Client: The target is the phosphocarrier protein HPr from an Opitutae bacterium: MSEPFDSEDLAIRTEQLVVVNEMGVHARPAAMVVRITNKYEGQIWVEKEGQDDRVNGKSIMGIMMLAAGPGSKLTIFTNSPQADELFAELRQLFAGKFQDG

The starting binder is a nanobody: QVQLVESGGGSVQAGGSLRLSCAASGNIFSFYIVGWFRQAPGKEREGVAALLPRPGTTYYADSVKGRFTVSLDNAKNTVYLQMNSLKPEDTALYYCAALGRLPPRGRVRRSDFNYWGQGTQVTVSA

Predicted starting complex, target first:
Amino acid sequence: MSEPFDSEDLAIRTEQLVVVNEMGVHARPAAMVVRITNKYEGQIWVEKEGQDDRVNGKSIMGIMMLAAGPGSKLTIFTNSPQADELFAELRQLFAGKFQDG
Amino acid sequence: QVQLVESGGGSVQAGGSLRLSCAASGNIFSFYIVGWFRQAPGKEREGVAALLPRPGTTYYADSVKGRFTVSLDNAKNTVYLQMNSLKPEDTALYYCAALGRLPPRGRVRRSDFNYWGQGTQVTVSA
Repeated sequence: MSEPFDSEDLAIRTEQLVVVNEMGVHARPAAMVVRITNKYEGQIWVEKEGQDDRVNGKSIMGIMMLAAGPGSKLTIFTNSPQADELFAELRQLFAGKFQDG
Repeated sequence: QVQLVESGGGSVQAGGSLRLSCAASGNIFSFYIVGWFRQAPGKEREGVAALLPRPGTTYYADSVKGRFTVSLDNAKNTVYLQMNSLKPEDTALYYCAALGRLPPRGRVRRSDFNYWGQGTQVTVSA
């Protein structure tokens, strides 16, 4: 059983993603992000580099409030035990420029 | 420049209680994590408890669960460690520490904490 706080680790994982689509993270990309984040247990937070505004990664309004344009670096951090799966899906979404088929 | 100042240390008999305080000169909500660490003579510094100021999530080492409580007083910009049912093995120099920047990828580790107080001594006699 993993200890929540030990001498070497905390149960907090981080990932940095870059917004590469031309229109940035507006309503449709934000909806796609929260569709992913809402699948996972725990808390998820997102910040945009250069701003000290921390938003709820499971809230579409929170994601939209970041106003993340092209080139923006987003840091995602979470206490989810499913962080590996979460980050894998988000990496694919961001790398694919929020395209769906 | 952010400074952390611990207080509330002292000597107490086993079974007793102490409350440690960690006063911050800067806004405590600007930190991602505020934590309590301790170091006994001849041992490595270890994490004891932590609090994420937003939204108030807390973490505890197994050795202190049920006995220690970490909390935040927004008005005083201070984090507390309430230590109950103290044991001689809790004797240590207790440090307040804070994480001001997240690592870009991976787990948050003790080495990522970039603000540290000078420590306050807790001594528990049998």

Where do they meet?

Consultant: The site spans the target's loop from Asp6 to Ile12, the strand from Arg13 to Gln16, and a patch around Trp45, Arg54 and Phe77. The binder's CDR3 runs along that strand, while CDR1 and CDR2 reach the patch. Numbering is sequential along each chain, with no antibody scheme. All structures and outcomes here are computed, and none is measured.

Client: The first candidate has glutamate in place of Leu52, phenylalanine in place of Pro55 and alanine in place of Thr57, all in CDR2. Leu52 and Pro55 rest on target Trp45, and Thr57 hydrogen-bonds to target Gln43. Is it correct to say this outperforms the start?

Consultant: Correct, it is predicted to, and it becomes the running best. All three new residues touch target Trp45, while Glu52 forms a salt bridge with target Arg54 and Phe55 lies against that arginine. Charge pairing and a broader aromatic surface plausibly help, though their contributions cannot be separated.

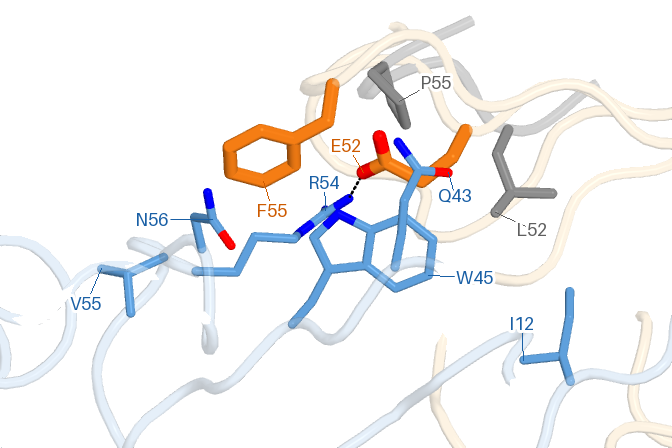
Phenylalanine replaces Pro55 and glutamate replaces Leu52 near target Trp45 and Arg54, with old side chains gray, new ones orange and target residues blue. These views use one predicted model apiece and draw its polar contacts as dashes; only those that persist from model to model count as bonds in the text.

Client: Consider valine in place of both Pro53 and Pro103, with isoleucine in place of Val108. Pro53 in CDR2 has no steady contact; in CDR3, Pro103 and Val108 pack against and make backbone hydrogen bonds to target Thr14 and Ile12, respectively. True or false: this boosts affinity.

Consultant: False; predicted affinity drops sharply. No reliable binding arrangement emerges, so contacts cannot identify the cause.

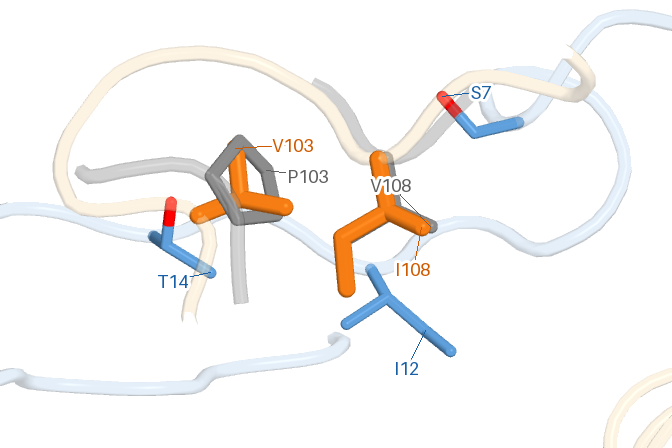
Isoleucine replaces Val108 and valine replaces Pro103 near target Ile12 and Thr14.

Client: In CDR3, take glutamine in place of Arg105, which pairs with target Glu15, and glycine in place of Arg110, which currently lacks a steady partner. True or false: this weakens binding.

Consultant: False; computed binding barely shifts, and the running best stays. Gln105 loses the salt bridge but makes a backbone hydrogen bond with target Thr14, and Gly110 grazes target Glu8. The bridge may be dispensable, or the replacements may offset each other.

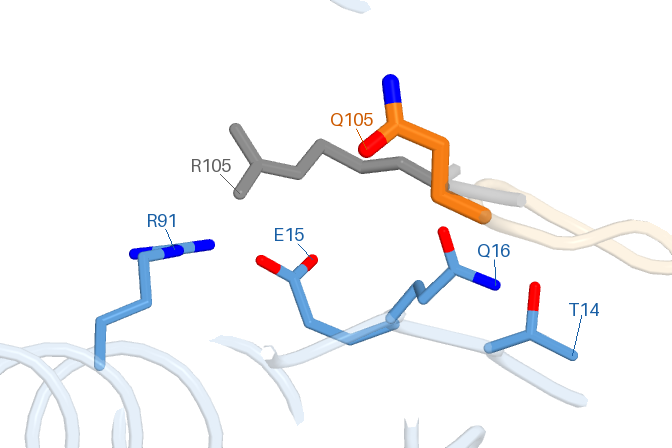
Glutamine replaces Arg105 near target Thr14 and Glu15.

Client: Gly106 in CDR3 bonds backbone to backbone with target Thr14. With leucine in its place, would binding suffer?

Consultant: Yes, severely in the prediction, with no credible complex. Probably this close approach to the target's strand leaves no room for leucine, or needs a backbone shape that glycine adopts easily.

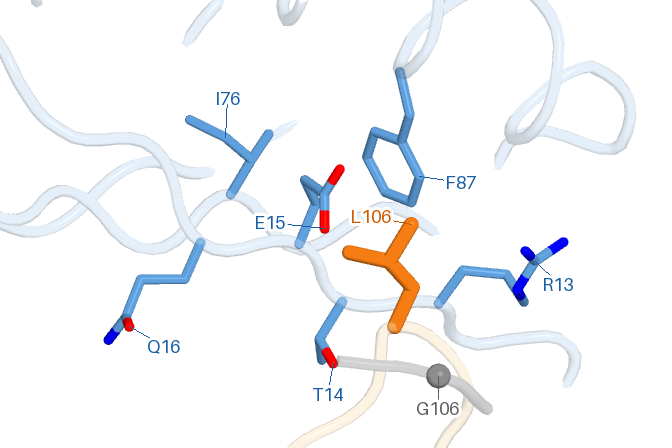
Leucine replaces Gly106, overlaid on the earlier pose beside target Arg13, Thr14 and Glu15.

Client: What happens with leucine in place of Glu52, isoleucine in place of Leu102 and proline in place of Gly106? On the target, Glu52 engages Trp45 and Arg54, CDR3's Leu102 touches Thr14 and Phe77, and Gly106 bonds to Thr14.

Consultant: Binding is expected to deteriorate greatly, and no dependable pose remains. Losing Gly106 is a likely cause, especially as proline has no backbone NH to donate, but the other replacements may contribute.

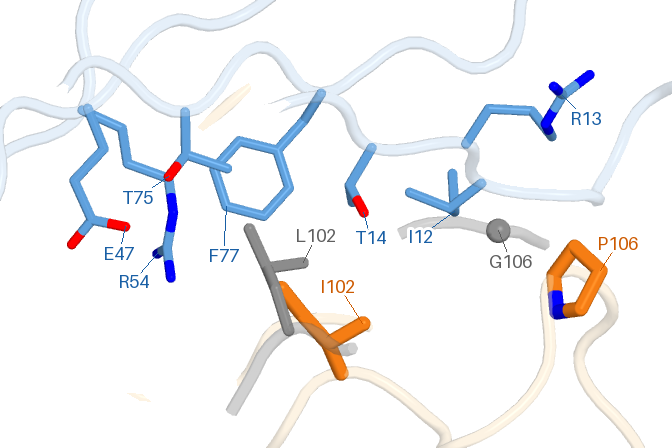
Isoleucine replaces Leu102 and proline replaces Gly106 near target Thr14 and Phe77.

Client: Neither Thr58 in CDR2 nor Ser111 in CDR3 holds a steady contact. Does isoleucine in place of Thr58, with glutamate in place of Ser111, enhance affinity?

Consultant: Yes, modelled affinity is enhanced, and both carry forward. Ile58 bonds backbone to backbone with target Glu3, while Glu111 finds no steady partner. Isoleucine may favor a suitable backbone shape, but the contacts explain little here.

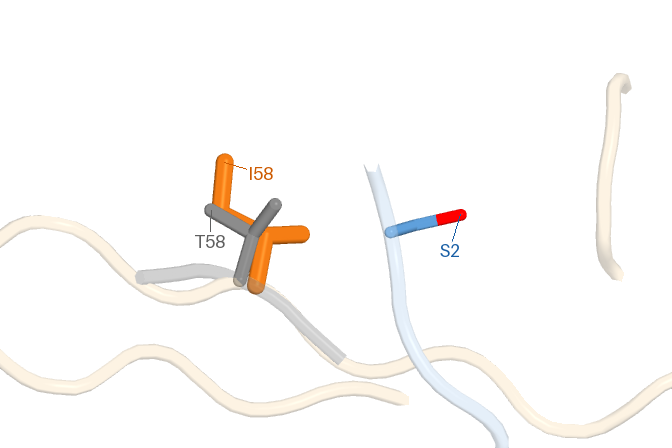
Isoleucine replaces Thr58 near target Ser2.

Client: Arg110 now lies against target Glu8 and bonds to its backbone. Is it correct that glycine in place of Arg110, alone, outperforms the running best?

Consultant: Correct, as predicted by the modelling, so it is kept. The backbone bond survives. In the binder's framework, Phe37 trades target Phe5 for Glu8 and Leu10, Arg45 bonds to target Ser7, and Glu44 no longer sits near the like charge of target Glu8. Removing the long side chain probably lets the target's loop settle against the framework.

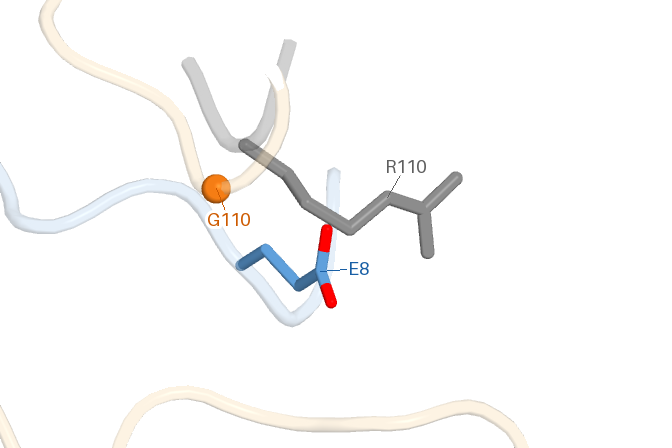
Glycine replaces Arg110 beside target Glu8.

Client: Phe31 in CDR1 makes a backbone hydrogen bond with target Arg54. True or false: tyrosine in its place boosts affinity.

Consultant: False; computed affinity stays level, and Phe31 remains. Tyr31 adds a hydrogen bond to target Glu47 and touches target Asp52, Asp53 and Arg54, but the binder's Tyr32 loses its hold on target Glu47 and Arg54. The gains and losses seem to cancel.

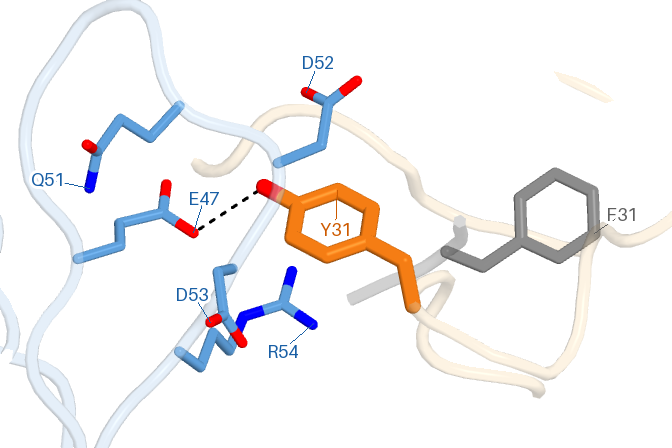
Tyrosine replaces Phe31 near target Glu47 and Arg54, with the old binder overlaid on the new pose.

Client: Take histidine in place of Ala57, lysine in place of Tyr59 and glutamine in place of Pro104. In CDR2, Ala57 grazes target Gln43 and Tyr59 covers target Leu10 and Ala11; CDR3's Pro104 bonds to the backbone of target Gln16. True or false: binding weakens.

Consultant: True, it is predicted to become much weaker, without a convincing pose. Lost aromatic packing or a floppier CDR3 could be responsible, but neither is isolated.

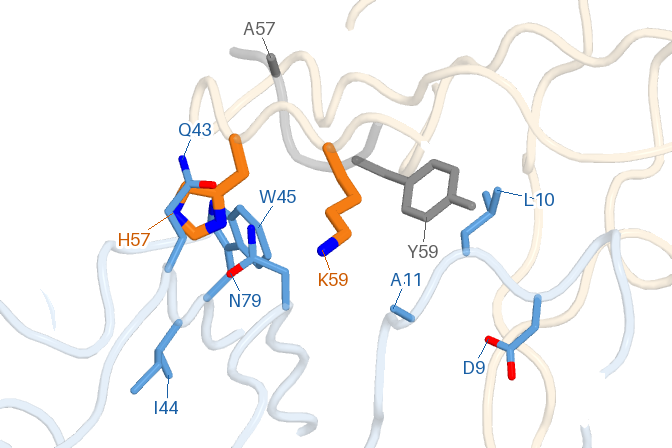
Lysine replaces Tyr59 and histidine replaces Ala57, overlaid on the earlier pose near target Leu10, Ala11 and Gln43.

Client: Ile33 in CDR1 touches target Ile12, while Arg105 bonds to target Thr14 and Gln16 and pairs with Glu15. With valine in place of Ile33 and glutamine in place of Arg105, would binding suffer?

Consultant: Yes, modelled binding suffers heavily. Val33 only skims target Ile12, and Gln105 scarcely reaches target Thr14 and Glu15. Since Gln105 appears in an earlier level candidate, the shorter Val33 is a suspect, although the surrounding sequence differs too.

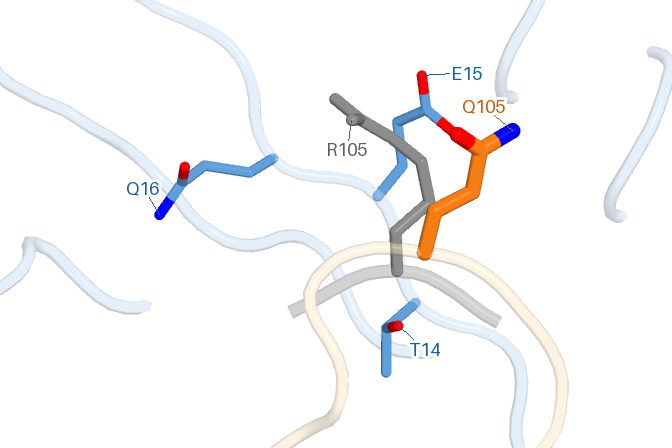
Glutamine replaces Arg105 beside target Thr14, Glu15 and Gln16.

Client: What happens with histidine alone in place of Arg105, starting from those same contacts?

Consultant: Binding is expected to stay level, so Arg105 remains. His105 keeps only the backbone bond with target Thr14, suggesting that the salt bridge is not essential.

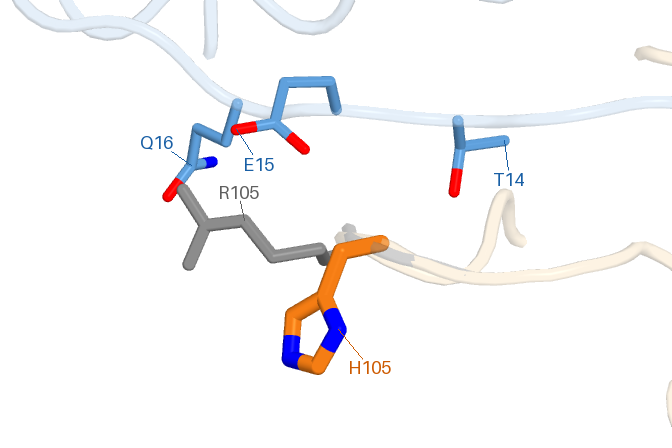
Histidine replaces Arg105 beside target Thr14, Glu15 and Gln16.

Client: Phe55 rests on target Trp45, and Glu111 brushes target Glu8. Does proline in place of Phe55, with serine in place of Glu111, enhance affinity?

Consultant: No, predicted affinity is greatly diminished, and the binder has no reliable placement. Losing the aromatic contact seems the likelier cause, though an effect of Glu111 cannot be excluded.

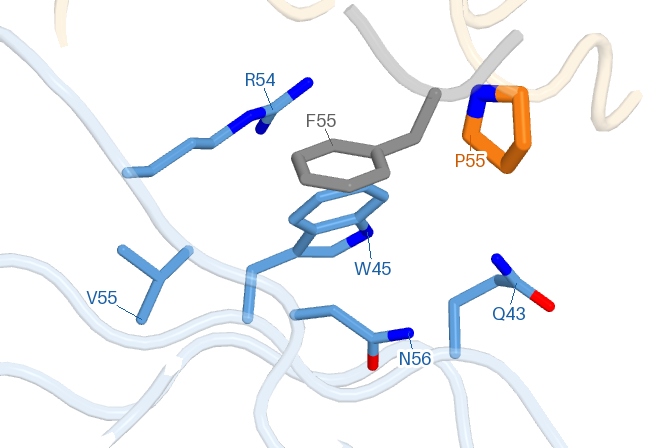
Proline replaces Phe55 near target Trp45 and Arg54.

Client: Consider isoleucine in place of Leu102, valine in place of Pro103 and isoleucine in place of Val108. Leu102 touches target Thr14, Thr75 and Phe77; Pro103 bonds to target Thr14; Val108 bonds to the backbone of target Leu10 and Ile12 and leans on the latter. Is it correct that this outperforms the running best?

Consultant: Correct, in the prediction, and all three carry forward. The backbone bonds persist, Ile102 touches only target Thr75, and Ile108 extends to target Thr14 and Phe77. The larger Ile108 may fill space that position 102 vacates. Val103 and Ile108 also appear in the poorly faring candidate with Val53, which casts suspicion on Val53 or that earlier context.

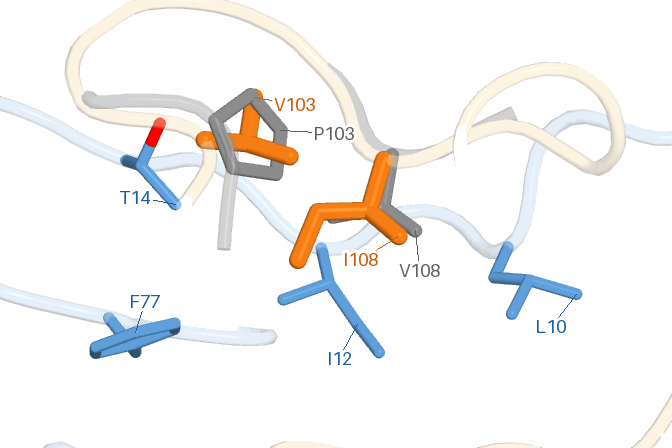
Isoleucine replaces Val108 and valine replaces Pro103 near target Ile12, Thr14 and Phe77.

Client: Phe55 now covers target Trp45, Arg54, Val55 and Asn56, and Ile108 touches target Ile12, Thr14 and Phe77. True or false: proline in place of Phe55, with valine in place of Ile108, boosts affinity.

Consultant: False; computed affinity falls steeply, leaving no trustworthy pose. Both replacements shrink packing surfaces, and a second loss involving Pro55 supports a role for the aromatic ring without proving it.

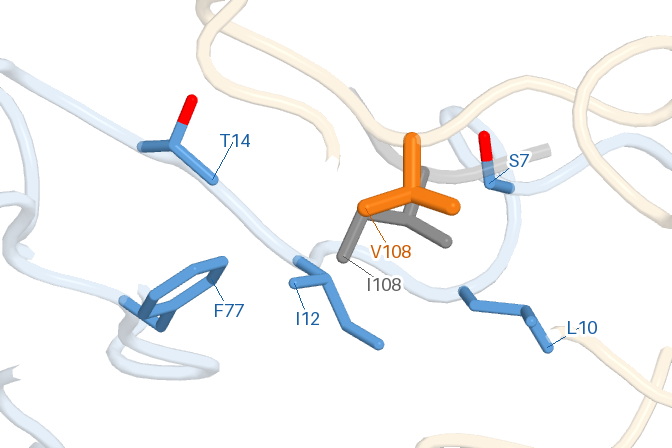
Valine replaces Ile108 near target Ile12, Thr14 and Phe77.

Client: Take serine in place of both Tyr32 and Gly106, with methionine in place of Ile102. Tyr32 in CDR1 touches target Glu47 and Arg54, Ile102 touches target Thr75, and Gly106 bonds to target Thr14. True or false: binding weakens.

Consultant: True, it is expected to weaken drastically, with no well-defined complex. Adding a side chain at 106 may again be the trouble, as may losing Tyr32's ring.

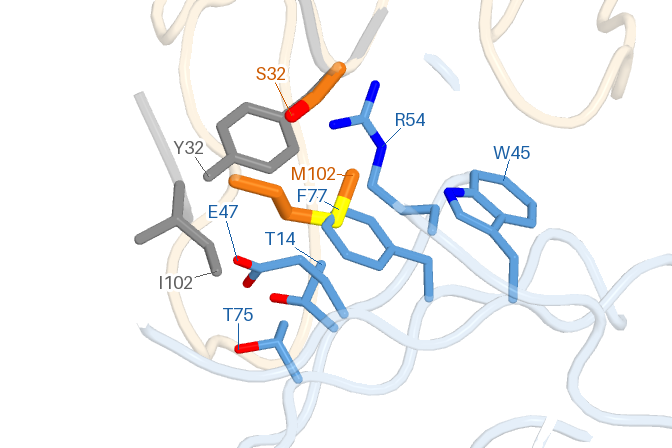
Methionine replaces Ile102 and serine replaces Tyr32, overlaid on the earlier pose near target Glu47, Arg54 and Thr75.

Client: Pro53 grazes target Arg54, Pro104 packs against and bonds to target Gln16, and CDR3's Arg109 pairs with target Asp6 and touches Asp9. With tyrosine in place of Pro53, leucine in place of Pro104 and histidine in place of Arg109, would binding suffer?

Consultant: Yes, predicted binding suffers greatly, and no pose is convincing. The prolines may hold their loops in shape, and mostly neutral histidine is probably a poorer partner for aspartate.

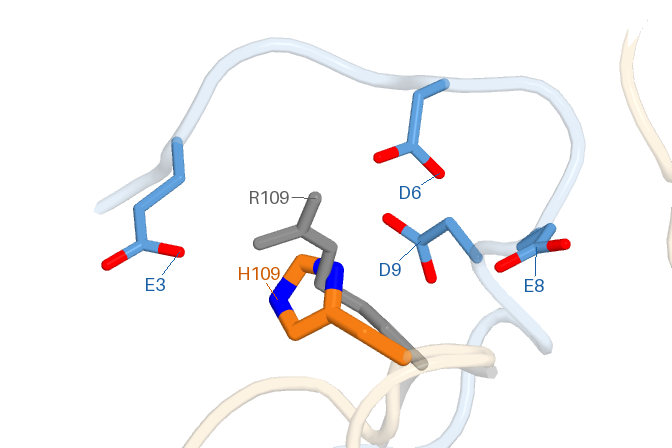
Histidine replaces Arg109, overlaid on the earlier pose near target Asp6 and Asp9.

Client: Which design comes out best overall?

Consultant: The one carrying Glu52, Phe55, Ala57, Ile58, Ile102, Val103, Ile108, Gly110 and Glu111, predicted to bind far better than the start: QVQLVESGGGSVQAGGSLRLSCAASGNIFSFYIVGWFRQAPGKEREGVAALEPRFGAIYYADSVKGRFTVSLDNAKNTVYLQMNSLKPEDTALYYCAALGRIVPRGRIRGEDFNYWGQGTQVTVSA

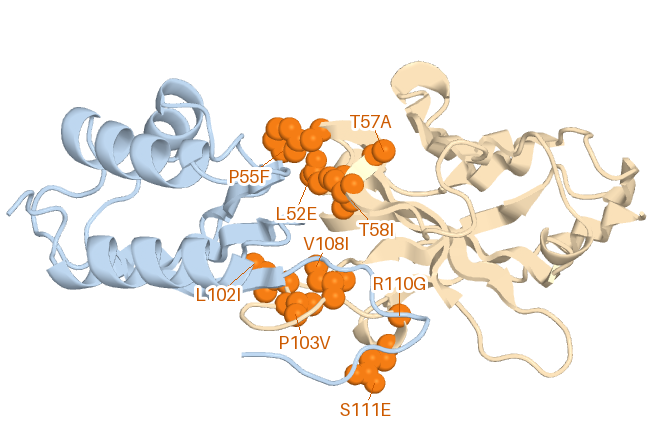
The final complex shows the target in pale blue and the binder in pale orange, with side chains that differ from the start as orange spheres.

Client: What does this target want from a binder?

Consultant: The predictions favor a CDR3 whose backbone pairs with the target between Glu8 and Gln16. Glycine at binder positions 106 and 110 has the clearest support, from single replacements. Grouped replacements favor branched hydrophobic residues at 102, 103 and 108, an aromatic ring at 55 against target Trp45, and an acid at 52 facing target Arg54.

Binder position 105 tolerates histidine, and 31 tolerates tyrosine. The predictions argue against replacing Gly106 and, less certainly, against restoring Pro55, shortening Ile33, or giving up Tyr32, Pro53, Tyr59, Pro104 or Arg109.